A nanobody against a hemerythrin-like protein

The target is a hemerythrin-like domain-containing protein from Burkholderiales, possibly just one domain of it: MMTLSWSDSLTLGVPVLDRMHREFVQRLARVQDADNEHLEPAWRALVEHAAEVFGAEDEWMQATGHAGAASHRSKHHVVLEVMREGLLQAGEGRLLQVREMARQLGSWFVHHVQTLDAALALHLRNTGVDQADSARQVTSSHGPPERILQPVP

The starting binder is a nanobody of 121 residues: QVQLVETGGGSVQAGDSLTLSCAASERLFNLVAVGWYRQVPGKEREPVAALWVEIDFTNYADSVEGRFTISRDNAKNTMYLRMSSLKPEDTAVYYCAARGLDEDGKPQYYWGQGTQVTVSS

Predicted structure:
């Protein structure tokens, strides 16, 4: 899969969403271009931005009563947890695995924007909340990262 | 209560292939990862393969990479481990496992009871 770049097909017409999504694409590109020495800090920066984007979207969905909020938020929680596992793997020197995760994340992002975020964008226009200009820092932790599956006693 | 059930274990000869299945008794919430572990008597349970669900990323233990493939069928709520080029060293009890998140984003963990795989020389 080729490096993800911004295109009009990712534009949803809600300025704050488009700005956050464009930054996501830029940070993912930095991960894809990073040499081994710089991969972990680039991935960390991407994870931090993803938390901000997903948090802002989740908050807007909750505040406006978006019908798809629960399902959409679930996707955000799952992906962020996967990305945090990638950060642990980067710290352990498993850089090829992080690079593969980045490639898969690019495909996921395009699909997510064009489906769930597109529905959110339409909802925000219908409720008049399409002019929000601030990205909110939503870095709430749901608990410490788990290294992988844990055994049950 | 969700239960995971492994099937497909058995006895085979070195060089053979075998596919394990793992079915969940009901749909898992916010599934993050599914995987396989194995345990040889007297040793600690070790990871074999994992699939990170939403972005379809996979990991394998070094000892099985290139020989084993993890996959998932969402429609059947079932996970698989295709094992090829089996070696006597692959003899173990194989456990499937899953990691999900509850509505508050807290981890939930599920394990199967295990299925025996025996590989003869």
């Amino acid at each position: 899969m080729m490096t993800l770049s911004w295109s009009d097909s990712l534009t949803l017409g809600v300025p704050v969403l488009d700005r956050m999504h464009r930054e996501f694409v830029q940070r993912l590109a930095r991960v894809q271009d990073a040499d081994n020495e710089h991969l972990e800090p680039a991935w960390r920066a991407l994870v931090e931005h993803a938390a901000e984007v997903f948090g802002a979207e989740d908050e807007w969905m909750q505040a406006t009563g978006h019908a798809g909020a629960a399902s959409h938020r679930s996707k955000h929680h799952v992906v962020l947890e996967v990305m945090r596992e990638g950060l642990l793997q980067a710290g352990e020197g498993r850089l090829l695995q992080v690079r593969e995760m980045a490639r898969q994340l690019g495909s996921w992002f395009v699909h997510h924007v064009q489906t769930l975020d597109a529905a959110l964008a339409l909802h925000l226009r219908n409720t008049g909340v399409d002019q929000a200009d601030s990205a909110r820092q939503v870095t709430s932790s749901h608990g410490p990262p788990e290294r992988i599956l844990q055994p049950v006693p | 209560q969700v239960q995971l059930v492994e099937t497909g274990g058995g006895s085979v000869q070195a060089g053979d292939s075998l596919t394990l299945s793992c079915a969940a008794s009901e749909r898992l919430f916010n599934l993050v990862a599914v995987g396989w572990y194995r345990q040889v008597p007297g040793k600690e349970r070790e990871p074999v393969a994992a699939l990170w669900v939403e972005i379809d990323f996979t990991n394998y233990a070094d000892s099985v990479e290139g020989r084993f493939t993890i996959s998932r069928d969402n429609a059947k709520n079932t996970m698989y481990l295709r094992m090829s080029s089996l070696k006597p060293e692959d003899t173990a009890v194989y456990y499937c496992a899953a990691r999900g998140l509850d509505e508050d984003g807290k981890p939930q963990y599920y394990w199967g009871q295990g299925t025996q795989v025996t590989v003869s020389s």

The site has two parts. One is a helical surface, where the target's Val78, Val79, Val82, Met101 and Trp108 lie among charged residues such as Arg73, Lys75, Glu81 and Glu85. The other is a loop near the target's C-terminus, including Glu146, Ile148 and Leu149. The nanobody meets the helices with its three binding loops, CDR1, CDR2 and CDR3, while its framework helps hold the target's loop.

All the structures and outcomes here are a model's predictions, with no laboratory measurement behind them. Numbering runs sequentially along each chain and follows no antibody scheme. Every mutation is in the binder, and each mutant is compared with the template, the best design so far.

1. We begin with glutamate 54 to glutamine in CDR2, together with asparagine 59 to tyrosine. The mutant is far less likely to bind, by the model. In the template, Glu54 forms a salt bridge with the target's Lys75, hydrogen-bonds to Trp108 and lies against Val79, while Asn59 hydrogen-bonds to the target's Gln97. Glutamine gives up the charge and tyrosine adds bulk. Either could be responsible, and the mutant cannot be placed reliably enough to show new contacts.

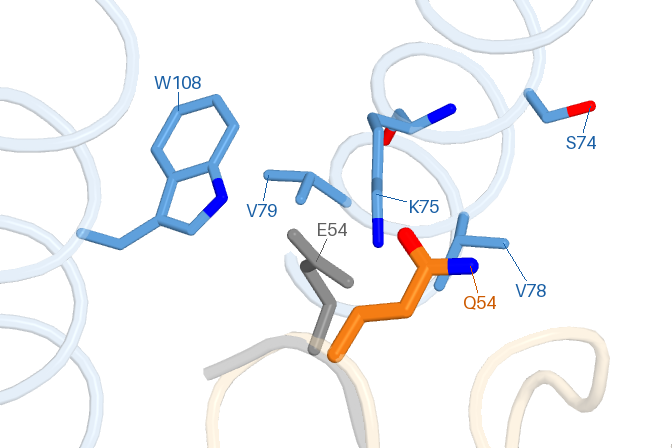
Glutamate 54 to glutamine, laid onto the template's pose near the target's Lys75, Val79 and Trp108, with the old side chain gray, the new one orange and target residues blue. These views use one predicted model apiece and draw its polar contacts as dashes; some don't hold up in repeat predictions, and the text doesn't count them.

2. Alanine 33 to proline, in CDR1, is expected to hurt a great deal. Ala33 only grazes the target's Leu149, yet the mutant has no dependable position on the target. So slight a contact hardly explains this. Proline restricts the backbone and removes its amide hydrogen, so it may distort the end of the loop.

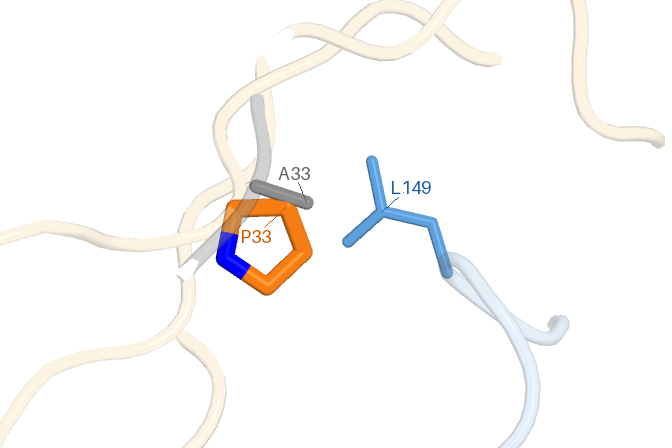
Alanine 33 to proline, with the target's Leu149.

3. Tryptophan 52 to tyrosine, in CDR2, is predicted to improve binding. Both rings rest against the target's Val82, Glu85 and Ile148, and the binder's Ile55 now also reaches the target's Val79. The smaller ring may cover the same patch while letting the loop settle closer. This mutant becomes the template.

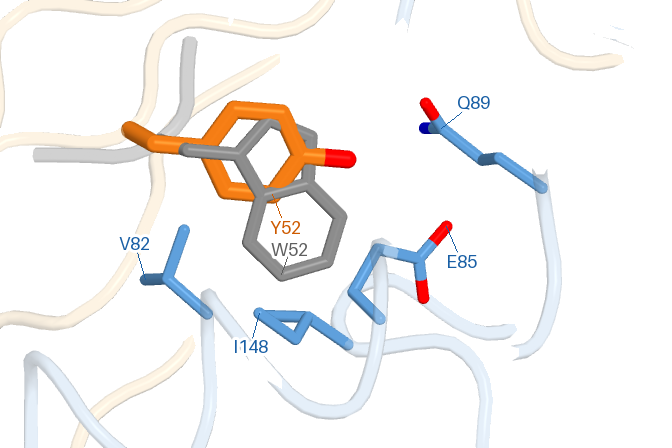
Tryptophan 52 to tyrosine, among the target's Val82, Glu85, Gln89 and Ile148.

4. At the same position, tyrosine 52 to isoleucine gives a poorer predicted binder. Isoleucine keeps the target's Val82 but no longer reaches Glu85 or Ile148. The binder's Tyr37 also loses its hold on the target's Leu149, and Glu54 comes away from the target's Val79. Being hydrophobic seems insufficient here, perhaps because it takes a ring to span the helix and the target's loop.

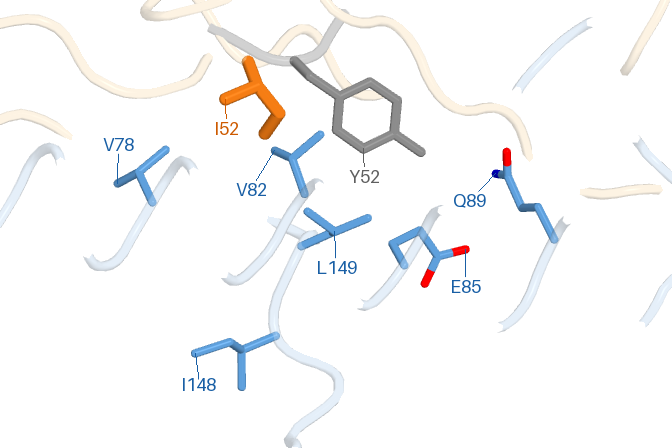
Tyrosine 52 to isoleucine, with the target's Val82, Glu85, Ile148 and Leu149.

5. Next come asparagine 30 to leucine, in CDR1, and tyrosine 52 to glutamine. Together they are predicted to be very harmful. In this template Asn30 only brushes the target's Ser74 and Val78, whereas Tyr52 covers Val82, Glu85 and Ile148. The model finds no convincing arrangement for the mutant. Losing the ring is a plausible cause, given mutant 4, but the leucine may contribute too.

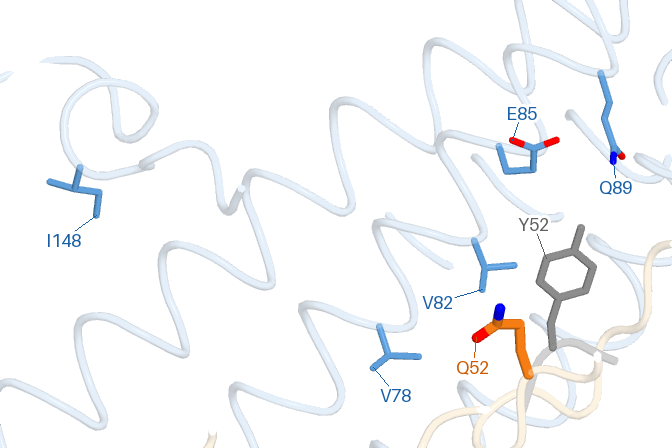
Tyrosine 52 to glutamine, near the target's Val82, Glu85 and Ile148.

6. Aspartate 56 to glutamine, in CDR2, is predicted to be harmless, though no help. Either side chain just skims the target's Gln104, so the charge appears to do little. A hydrogen bond from the backbone of the binder's Tyr60 to the target's Arg94 disappears without evident cost. The template stays.

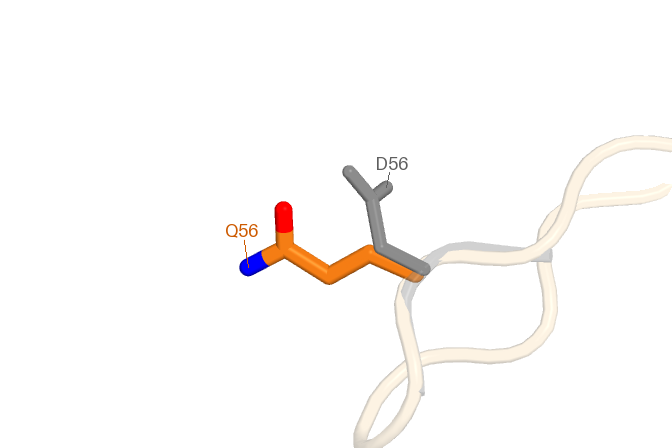
Aspartate 56 to glutamine, with no target residue near enough to draw.

7. Glutamate 54 to alanine is predicted to impair binding. The salt bridge to the target's Lys75 and the hydrogen bond to Trp108 both go, and alanine makes only faint contact with Val78, Val79 and Trp108. The binder shifts: its Ile55 gains the target's Gln104, but Tyr37 lets go of the target's Leu149 and Tyr52 of Ile148. With this mutation isolated, we can infer that the glutamate helps anchor the pose.

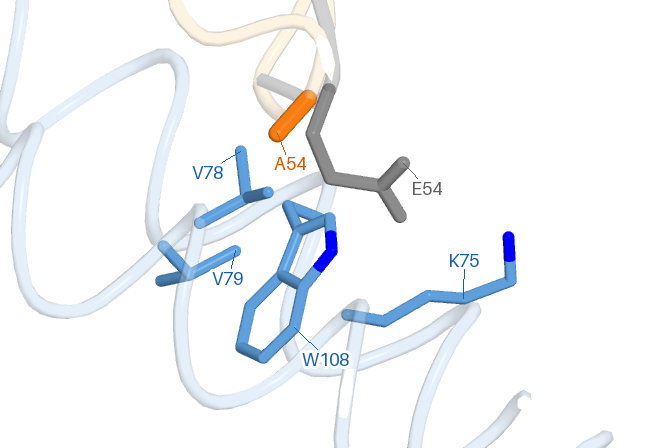
Glutamate 54 to alanine, facing the target's Lys75, Val78, Val79 and Trp108.

8. Glycine 105 to tyrosine, in CDR3, makes a far better predicted binder. Glycine has no lasting contact with the target. Tyrosine lies against the target's Arg73, Ser74 and His77 and hydrogen-bonds to Arg73. A ring with a polar tip suits such a surface, and the added contact probably explains the gain, even though the binder's Tyr60 again loses its bond to the target's Arg94. We carry this mutant forward.

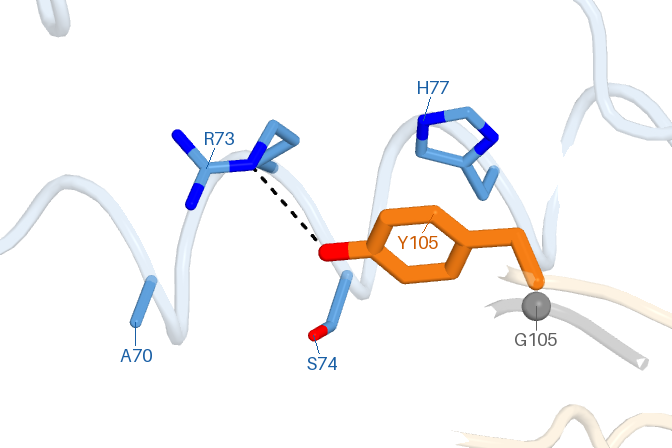
Glycine 105 to tyrosine, beside the target's Ala70, Arg73, Ser74 and His77.

9. Valine 32 to isoleucine in CDR1, with phenylalanine 57 to isoleucine in CDR2, is expected to hurt. Position 32 keeps the target's Val78 and Glu81 but loses Ile148. Position 57 keeps the target's Met101 and Gln104 but loses Gln97 and Glu100. The binder's Arg99 also gives up its salt bridge to the target's Glu81, and Tyr105 its contact with Ser74. Both mutated positions cover less of the target, so we cannot single out either.

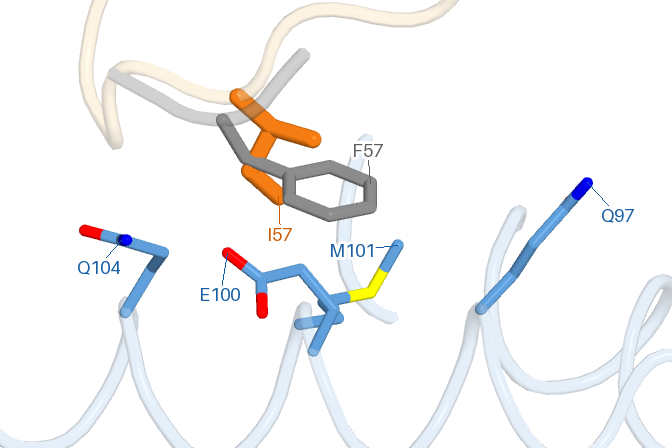
Phenylalanine 57 to isoleucine, along the target's Gln97, Glu100, Met101 and Gln104.

10. Alanine 98 to serine, in CDR3, leaves predicted binding about where it was. Both small side chains sit at the fringe of the target's Leu149, and the added hydroxyl finds no partner on the target. We keep alanine.

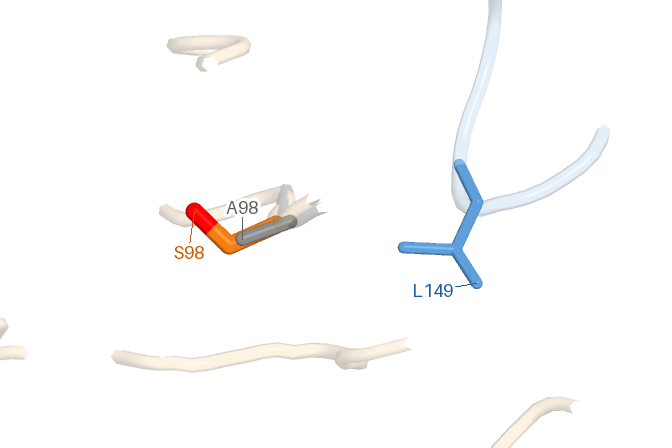
Alanine 98 to serine, with the target's Leu149.

11. With valine 32 to aspartate, the binder is much less likely to bind, by the model. Valine fits against the target's Val78, Glu81 and Ile148. Aspartate retains only Val78 and brings a negative charge close to Glu81, so repulsion is a likely cause. The pose shifts, gaining contacts with the target's Leu149 and Leu105. But the binder's Asn30 and Tyr105 both lose their contacts with the target's Ser74, and its Leu101 leaves the target's Val78.

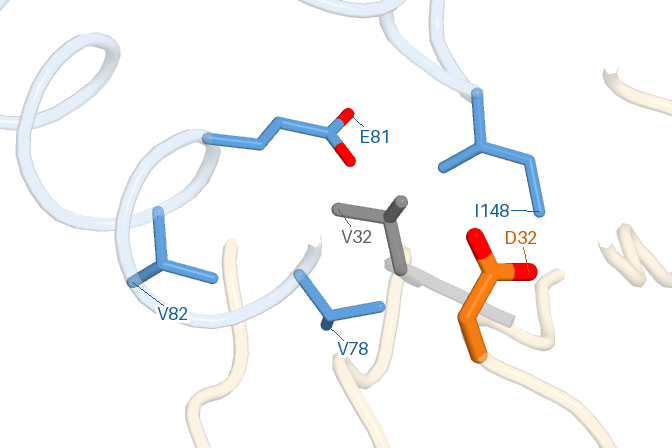
Valine 32 to aspartate, near the target's Val78, Glu81, Val82 and Ile148.

12. Phenylalanine 57 to tyrosine, with arginine 99 to lysine in CDR3, is predicted to be helpful. Tyr57 keeps the ring's contacts with the target's Gln97, Glu100, Met101 and Gln104 and adds a hydrogen bond to the backbone of Gln97. Arg99 forms salt bridges with the target's Glu81 and Glu146, hydrogen-bonds to the backbone of Arg147 and touches Ile148. Lys99 instead pairs with Glu81 and Glu85 and bonds to the backbone of Glu146. The binder's Val32 loses the target's Val78. Either mutation could supply the gain, and both enter the template.

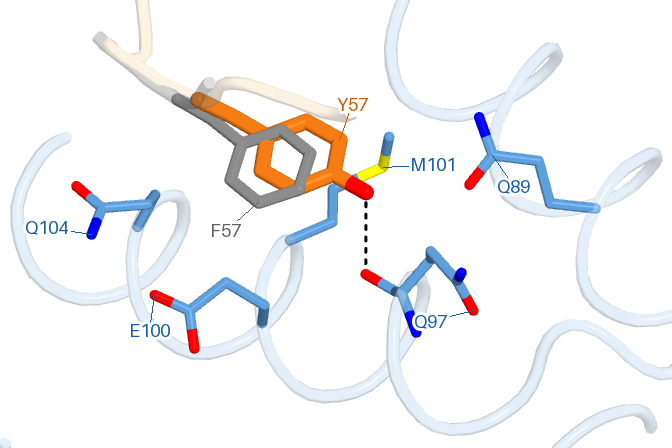
Phenylalanine 57 to tyrosine, along the target's Gln97, Glu100, Met101 and Gln104.

13. Isoleucine 55 to tyrosine, in CDR2, yields a much poorer predicted binder. Both side chains meet the target's Val82, Gln104 and Trp108, so the contacts alone do not explain the drop. The ring may be too large, or its hydroxyl too polar, for this mostly hydrophobic spot.

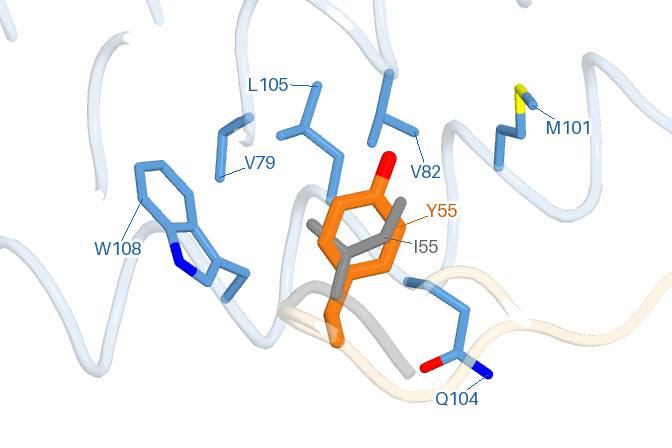
Isoleucine 55 to tyrosine, among the target's Val82, Gln104, Leu105 and Trp108.

14. Aspartate 56 to asparagine is expected neither to help nor to hurt. Contact with the target's Gln104 remains marginal. As in mutant 6, removing this charge seems unimportant, and the template is unchanged.

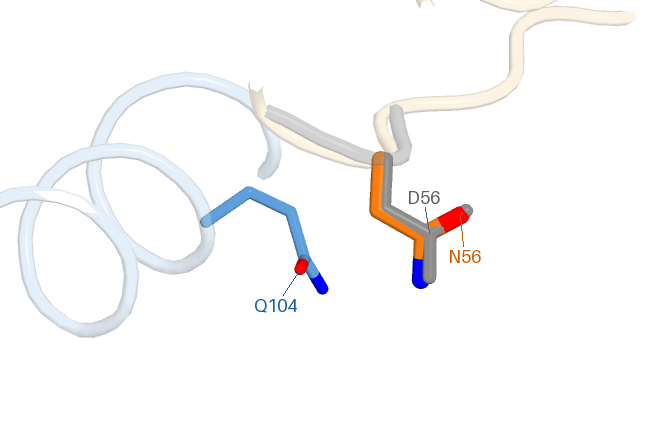
Aspartate 56 to asparagine, with the target's Gln104.

15. Valine 53 to proline, in CDR2, is predicted to be harmless. Neither residue engages the target steadily, although the neighboring Glu54 picks up the target's Val78. The backbone apparently accepts proline here, unlike at position 33, but with no clear gain we retain valine.

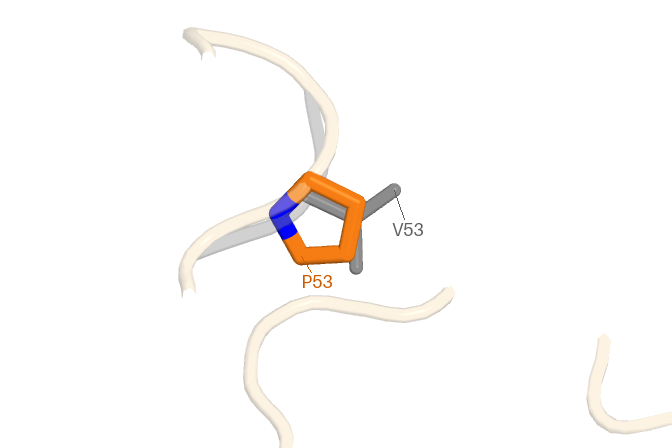
Valine 53 to proline, with no target residue in drawing range.

16. After glutamine 108 to leucine, in CDR3, the design is about as likely to bind, by the model. Neither side chain makes persistent contact with the target, so the added hydrophobic surface presumably goes unused. Glutamine stays.

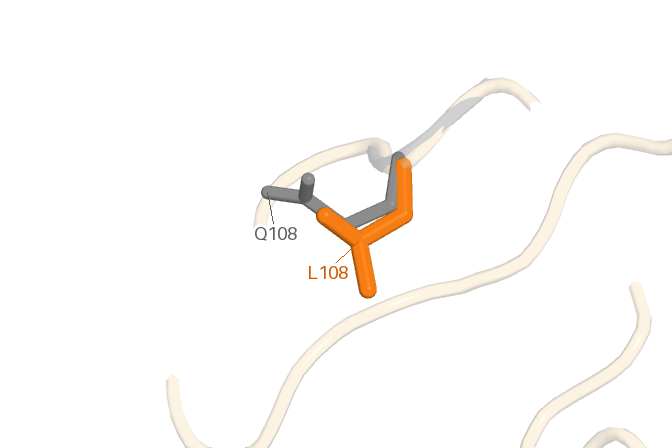
Glutamine 108 to leucine, with no target residue close enough to show.

17. Lysine 106 to arginine, also in CDR3, makes little difference to predicted binding. Lysine stays clear of the target, and arginine just brushes the target's His142, probably too lightly to matter. The template keeps lysine.

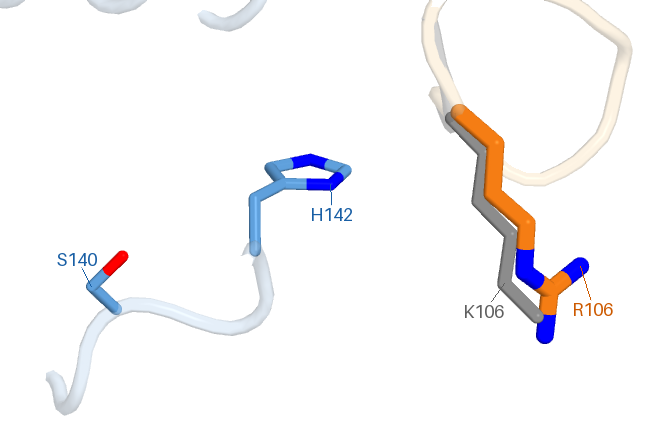
Lysine 106 to arginine, near the target's Ser140 and His142.

18. Leucine 28 to isoleucine, in CDR1, gives an essentially equivalent predicted binder. Neither residue has a steady partner on the target. Elsewhere, the binder's Leu101 gains the target's Glu81, while Tyr105 loses its packing against the target's Arg73 and Ser74, with no net effect. The mutation is not kept.

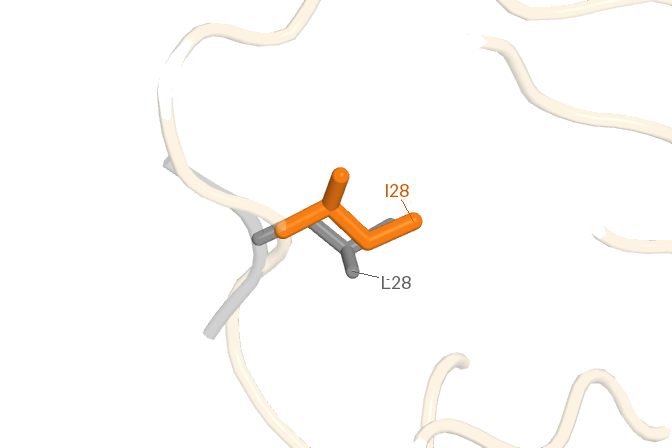
Leucine 28 to isoleucine, with no target residue near enough to appear.

The best design overall is mutant 12, a far better predicted binder than the start, with a confidently modelled interface. It carries tryptophan 52 to tyrosine, phenylalanine 57 to tyrosine, arginine 99 to lysine and glycine 105 to tyrosine.

Its sequence is: QVQLVETGGGSVQAGDSLTLSCAASERLFNLVAVGWYRQVPGKEREPVAALYVEIDYTNYADSVEGRFTISRDNAKNTMYLRMSSLKPEDTAVYYCAAKGLDEDYKPQYYWGQGTQVTVSS

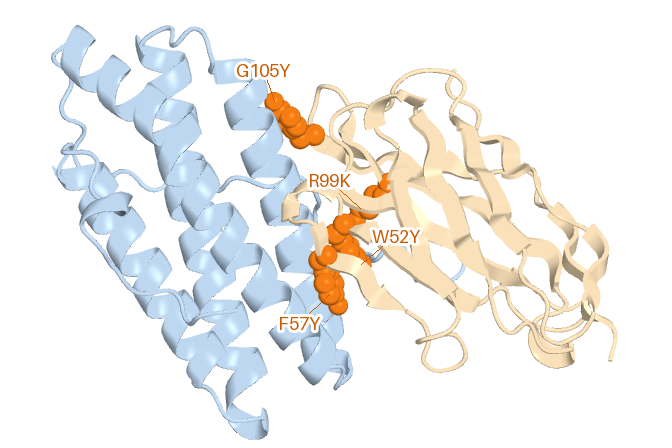
The final complex, with the target pale blue, the binder pale orange and the side chains that differ from the start as orange spheres.

So what does this target want? The predictions favor tyrosine at binder position 105, against the target's Arg73, Ser74 and His77, and at 52, over the target's Val82 and Glu85. They favor glutamate at 54, paired with the target's Lys75 and Trp108, and compact hydrophobic side chains at 32 and 55, namely valine and isoleucine. Tyrosine at 57, along the target's Gln97 to Gln104, and lysine at 99, between its Glu81 and Glu85, are favored as a pair. The binder's framework Tyr37, never mutated, holds the target's loop at Ile148 and Leu149.

The predictions argue against a negative charge at binder position 32, proline at 33, tyrosine at 55, and giving up the ring at 52 or the glutamate at 54. Positions 28, 53, 56, 98, 106 and 108 have little or no contact with the target, and they tolerate the mutations tried without predicted benefit.